Nanobody swaps against a DUF559 domain-containing protein

The target was a DUF559 domain-containing protein from Caulobacteraceae.

Target sequence: MENTSDTVRNRAKRLRRTMGLSERRLWRLLRANQLDGLHFRRQHPLGPFFLDFYCHAARLVVEVDGGAHSIPGRSEQDRKRDQWLDERGVSTLRLPDHLVENDINGALFEIRRAITTRLGTTEQP

Starting nanobody, numbered sequentially along the chain: QVQLVESGGGLVQAGGSLRLACIASGRTEYIWYMAWFRQAPGKEREFVAAIGELLGRTYYGESVKGRFTISRDNAKNTVYLQMNRLKPEDTAVYFCAARLGVGPTLSNPEDYDFWGQGTQVTVSS

All structures and binding effects here are model predictions, and experiments might show something different.

The first variant, I31P/Y33K in the nanobody's CDR1 loop, was far less likely to bind, by the model. The backbone of Ile31 had formed a hydrogen bond with target Arg112, while Tyr33 had rested against target Asp36 and hydrogen-bonded to the backbone of Gln34 and Asp36. The variant could not be placed reliably on the target. Proline restricts the backbone and lysine lacks a flat ring, so either swap could have been responsible.

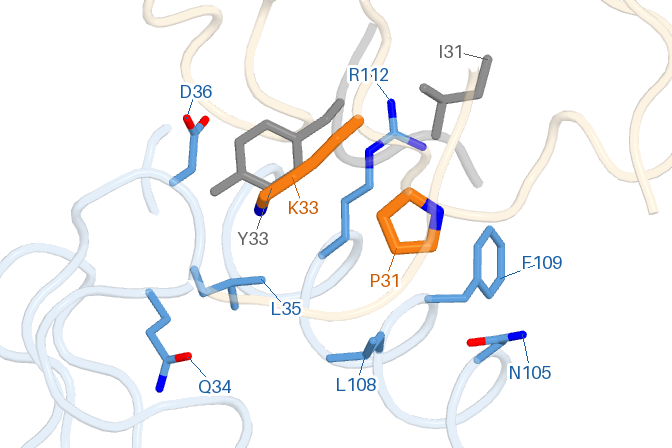
I31P/Y33K near target Gln34, Asp36 and Arg112, with old side chains gray, new ones orange and target residues blue. These views use one predicted model apiece and draw its polar contacts as dashes; some don't hold up in repeat predictions, and the text doesn't count them.

R57K/G103P, pairing a CDR2 swap with one in CDR3, was predicted to diminish binding severely. Arg57 had only grazed target Asp36 and Gly37, and Gly103 had just brushed target Gln34. No dependable binding geometry emerged. Such light contacts did not explain the loss, although exchanging flexible glycine for proline may have distorted CDR3.

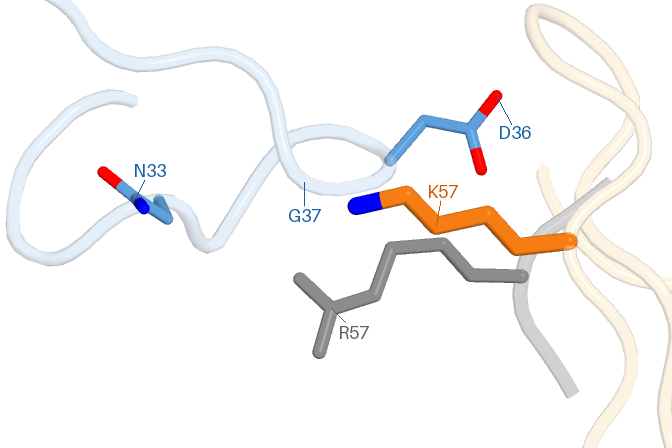
R57K beside target Asn33, Asp36 and Gly37.

With L54R alone, predicted affinity fell sharply. Leu54 in CDR2 had lain against target Asp36 and Ile115 and made a backbone hydrogen bond to Asp36. The model found no convincing placement for the arginine variant. Despite the nearby aspartate, a long, charged side chain probably suited this partly nonpolar site poorly, especially with target Arg112 close by.

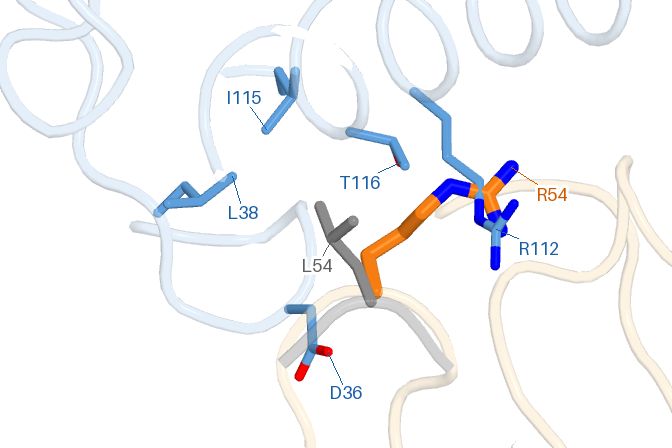
L54R laid onto the earlier design's pose, among target Asp36, Leu38, Arg112, Ile115 and Thr116.

Predicted affinity rose with Y30R/I31L in CDR1. Arg30 leaned on target Phe109 as the tyrosine had, and Leu31 kept the backbone hydrogen bond to target Arg112. Elsewhere, the nanobody's Leu54 gained contact with Arg112. Arginine can lie favorably against an aromatic ring, and the pair may have subtly reseated the loops, but neither swap could be credited separately. This variant became the working design.

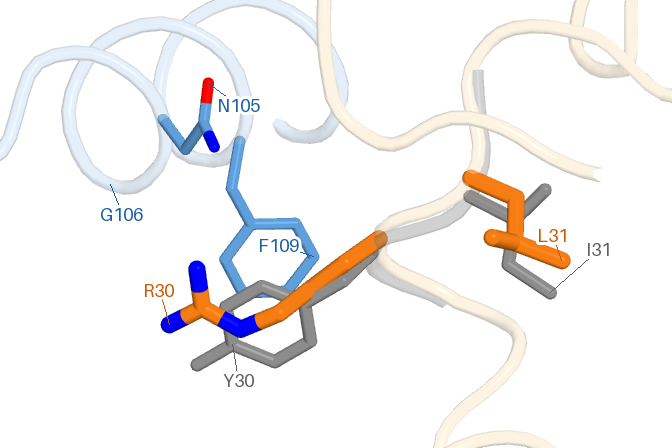
Y30R/I31L near target Asn105, Gly106 and Phe109.

Adding L31Y/G52N gave much lower predicted affinity. Leu31 had supplied its backbone bond to target Arg112, and Gly52 in CDR2 had been at the edge of contact with target Asp36. The arrangement of the new complex was uncertain. Both swaps added bulk, so crowding was a plausible cause at either position.

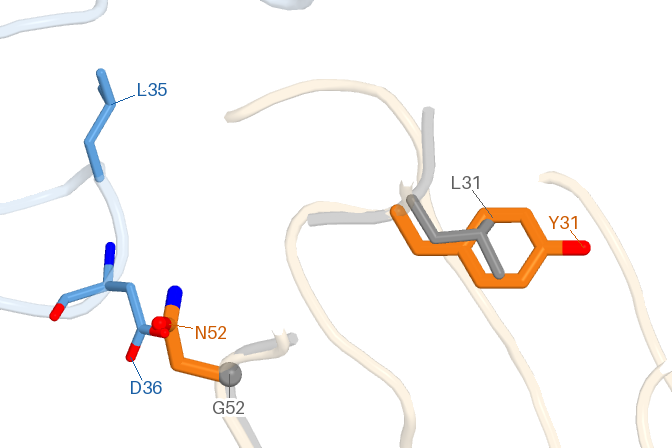
L31Y/G52N laid onto the earlier design's pose, near target Leu35 and Asp36.

The CDR3 variant L100V/G103V was also predicted to diminish binding greatly. Leu100 had made only faint contact with target Asn105 and Leu108, as had Gly103 with target Gln34, yet the variant had no trustworthy fit. Valine branches next to the backbone and favors extended conformations, which may have conflicted with the shape of this loop.

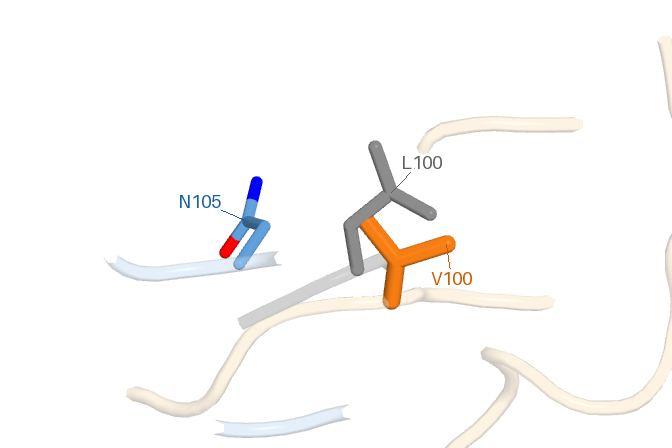
L100V beside target Asn105.

G101S, in the same loop, was less likely to bind, by the model. Gly101 had skimmed target Asn105 and Leu108, whereas serine kept no consistent contact with the target. In CDR2, Arg57 came to rest against target Asp36, and Leu54 lost its contact with target Arg112. Even a small side chain here appeared to shift the nanobody's seating.

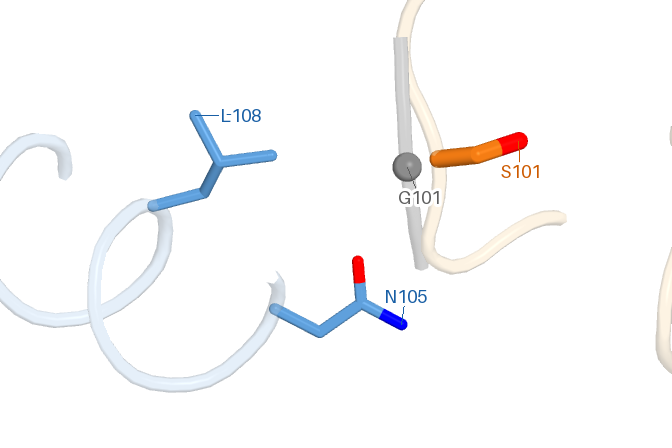
G101S near target Asn105 and Leu108.

For L54Y, predicted affinity fell steeply. In the working design, Leu54 had nestled among target Asp36, Arg112, Ile115 and Thr116, with its backbone bonded to Asp36. The tyrosine variant yielded no reliable complex. Taken with the arginine result, this suggested a site with little room for a larger side chain with a polar tip.

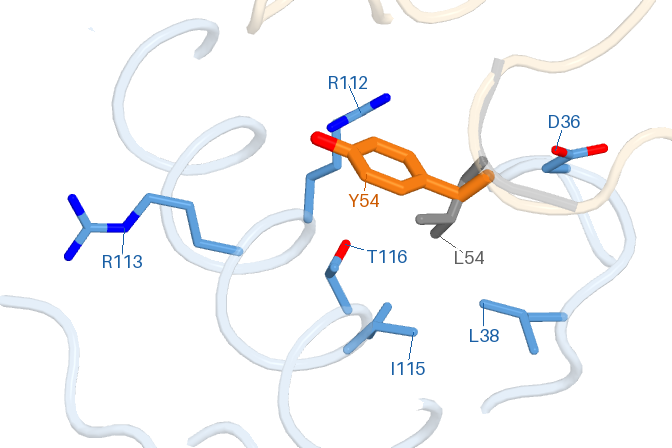
L54Y laid onto the earlier design's pose, among target Asp36, Leu38, Arg112, Ile115 and Thr116.

The neighboring CDR2 swap E53M was predicted to boost binding. Glu53 had made only marginal contact with target Asp36 and Arg112, while Met53 formed a backbone hydrogen bond to Arg112. Because that bond used the main chain, methionine probably helped indirectly, perhaps by removing a negative charge near Asp36 and letting the loop settle closer. E53M joined Y30R/I31L in the working design.

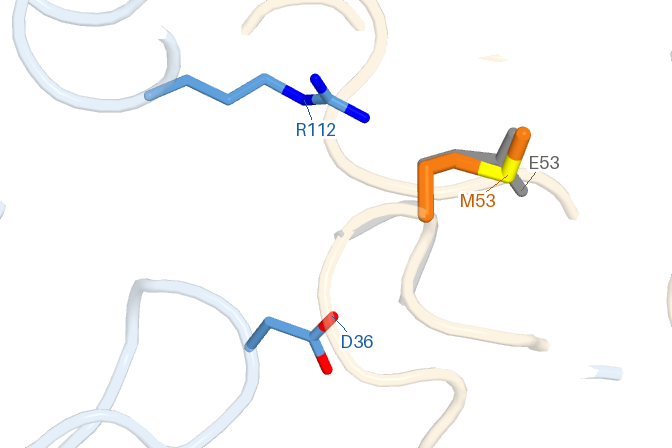
E53M beside target Asp36 and Arg112.

R57Y/L100E gave lower predicted affinity. Tyr57 retained the arginine's contact with target Gly37 and added a backbone hydrogen bond to target Asp36. Glu100 lay against target Asn105 as leucine now did, and the nanobody's Trp32 gained contact with Asp36. These contacts did not account for the decline. Losing a positive charge near Asp36 or introducing a negative one in CDR3 might have outweighed the additions.

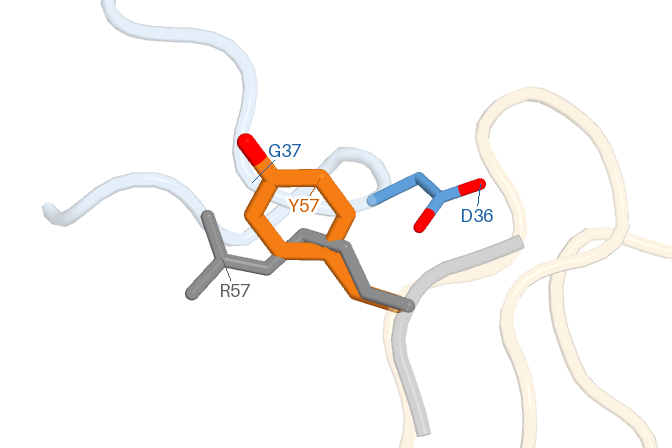
R57Y beside target Asp36 and Gly37.

By the model, Y33P/L55F was much less likely to bind. Tyr33 had held target Gln34 and Asp36 through hydrogen bonds to their backbone. Leu55 in CDR2 had sat against target Asp36 and Leu38, with its own backbone bonded to Asp36. The variant's position on the target was unresolved. Proline removed an aromatic ring and constrained CDR1, while phenylalanine added bulk, so both swaps could have disturbed the grip on this target loop.

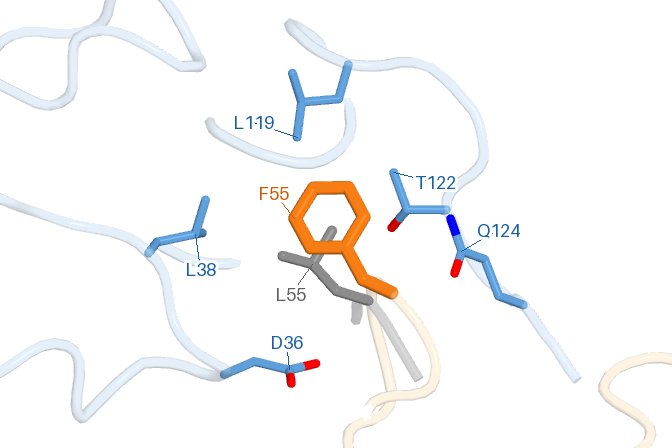
L55F laid onto the earlier design's pose, near target Asp36, Leu38 and Leu119.

Predicted affinity fell with R57E. Arg57 had rested on target Gly37. Glutamate made a backbone hydrogen bond to target Asp36 but also brought its negative charge close to that aspartate. Repulsion probably cost more than the bond returned. As with the tyrosine variant, an added backbone bond here did not compensate in a design lacking the arginine.

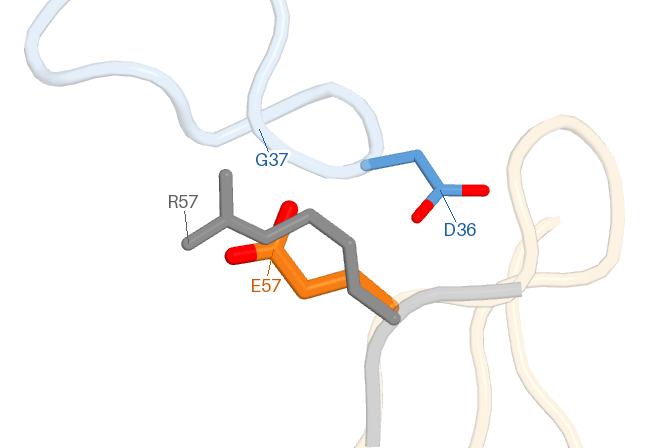
R57E beside target Asp36 and Gly37.

R30S/L100T was predicted to diminish binding as well. Ser30 still touched target Phe109, but Thr100 only brushed target Asn105 and Leu108, where leucine had lain firmly against Asn105. Both replacements were shorter and probably covered less of the target's helix. Their separate effects remained unknown.

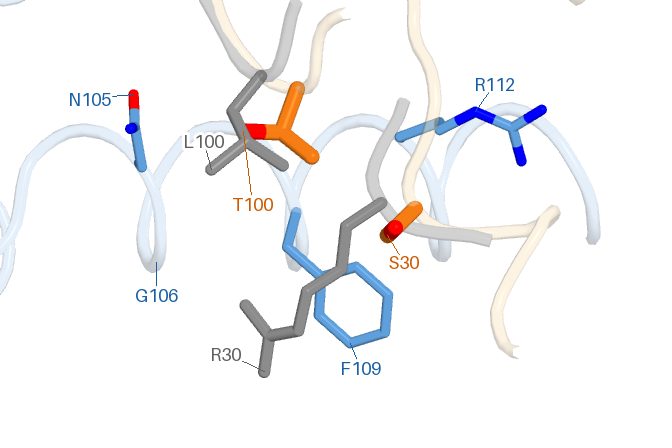
R30S/L100T near target Asn105, Gly106, Phe109 and Arg112.

G103L on its own produced far lower predicted affinity. Leucine grazed target Gln34 just as glycine had, so the contacts offered no explanation. The earlier variants with proline or valine here had also fared very poorly, though each carried a second swap. Together they suggested that CDR3 needed glycine's backbone freedom or small size at this position.

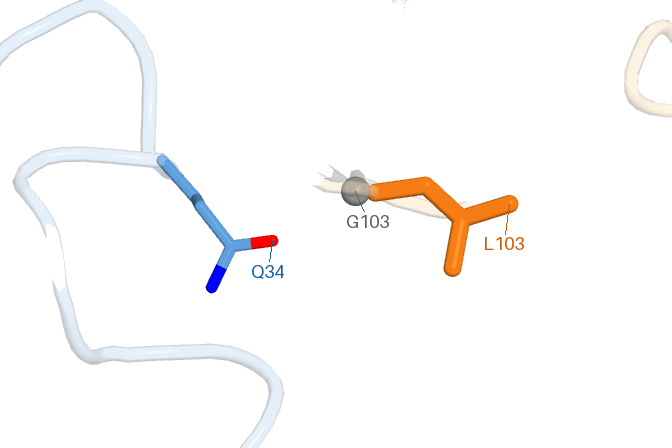
G103L beside target Gln34.

With L54I, predicted affinity rose. Leu54 had at this stage been touching target Asp36 and Ile115. Isoleucine touched Asp36 and Arg112 instead and preserved the backbone bond to Asp36. The nanobody's Trp32 also gained a hydrogen bond to the backbone of target Leu108, and Met53 gained a backbone bond to Asp36. Unlike arginine and tyrosine, isoleucine kept leucine's size and nonpolar character, and its different branching apparently let both loops sit better. L54I was carried into the working design.

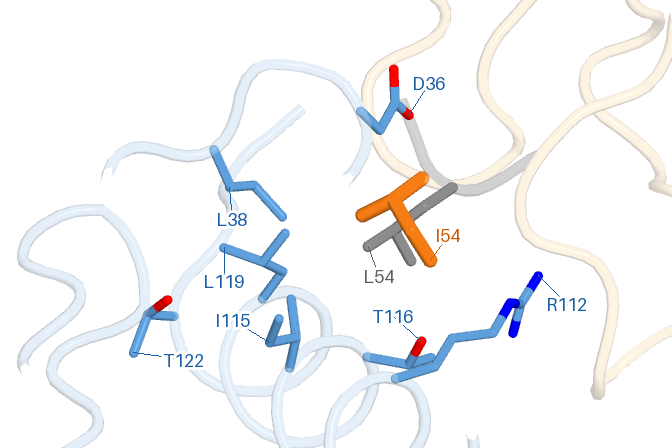
L54I among target Asp36, Leu38, Arg112, Ile115 and Thr116.

Y33F left predicted affinity essentially unchanged. Phenylalanine still lay against target Asp36 but, lacking the hydroxyl, lost the hydrogen bonds to the backbone of Gln34 and Asp36. The ring thus seemed to matter more than those bonds, perhaps because they merely replaced bonds to water. The working design kept Tyr33.

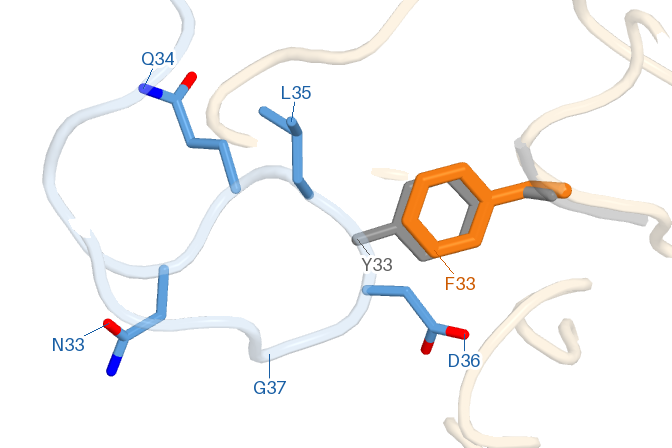
Y33F beside target Gln34, Leu35 and Asp36.

Y33Q/G52R was predicted to diminish binding drastically. Tyr33 had been pressed against target Asp36 and bonded to the target loop's backbone, while Gly52 had just reached the same aspartate. The model could not settle on a credible complex. Glutamine offered hydrogen bonding without a ring, and arginine placed a large side chain where there had been none. Either could have been the cause.

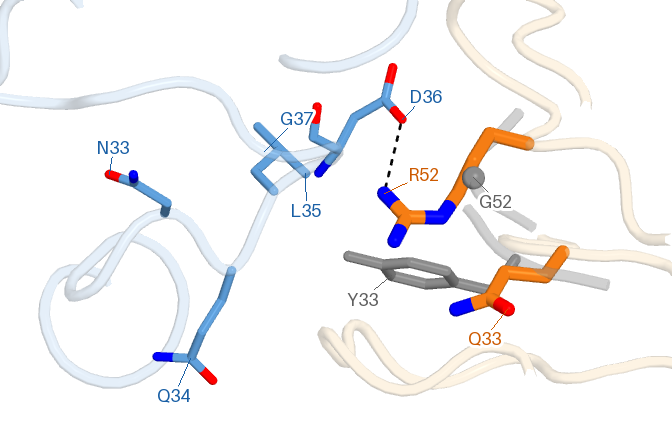
Y33Q/G52R near target Gln34, Leu35, Asp36 and Gly37.

The best design overall therefore carried Y30R/I31L/E53M/L54I. Its predicted affinity was much higher than that of the starting nanobody, and its interface was modelled with confidence.

Final sequence: QVQLVESGGGLVQAGGSLRLACIASGRTERLWYMAWFRQAPGKEREFVAAIGMILGRTYYGESVKGRFTISRDNAKNTVYLQMNRLKPEDTAVYFCAARLGVGPTLSNPEDYDFWGQGTQVTVSS

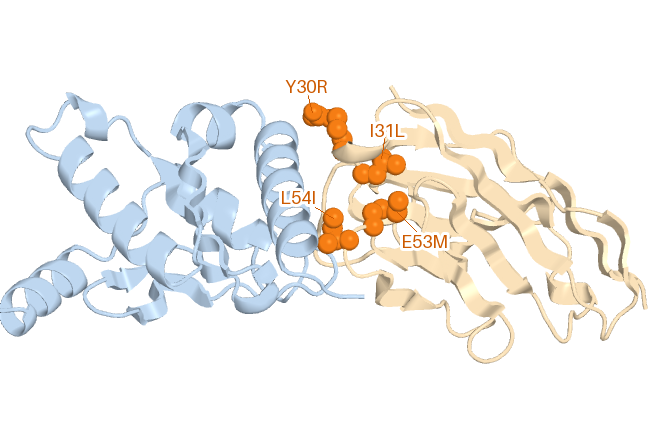
The whole final complex, with the target pale blue, the nanobody pale orange and the side chains that differ from the start as orange spheres.

The predictions favor a binder that grips both the target loop around Asp36 and the helical face bearing Leu108, Phe109 and Arg112. In the final design, the nanobody's backbone from Met53 to Arg57 hydrogen-bonded to Asp36, and the backbone of its Glu29 and Leu31 held Arg112. Its Glu29 and Arg30 covered Phe109, and Trp32 lay against Leu35, Leu108 and Arg112. From CDR3, Val102 met target Leu29, Gln34, Leu35 and Leu108, while Leu100 rested on Asn105.

Among the nanobody's side chains, the model favors a compact aliphatic residue at 54, with isoleucine the best of those tried, methionine over glutamate at 53, and glycine at 101 and 103. An aromatic ring appears suitable at 33, with or without a hydroxyl. Arg30 with Leu31 was favored as a pair, and keeping Gly52, Leu55 and Leu100 is prudent, although none was changed alone. Arginine is preferred at 57. The predictions argue against negative charge near target Asp36, large polar side chains at 54, and added bulk at the CDR3 glycines, even where those residues hardly reach the target.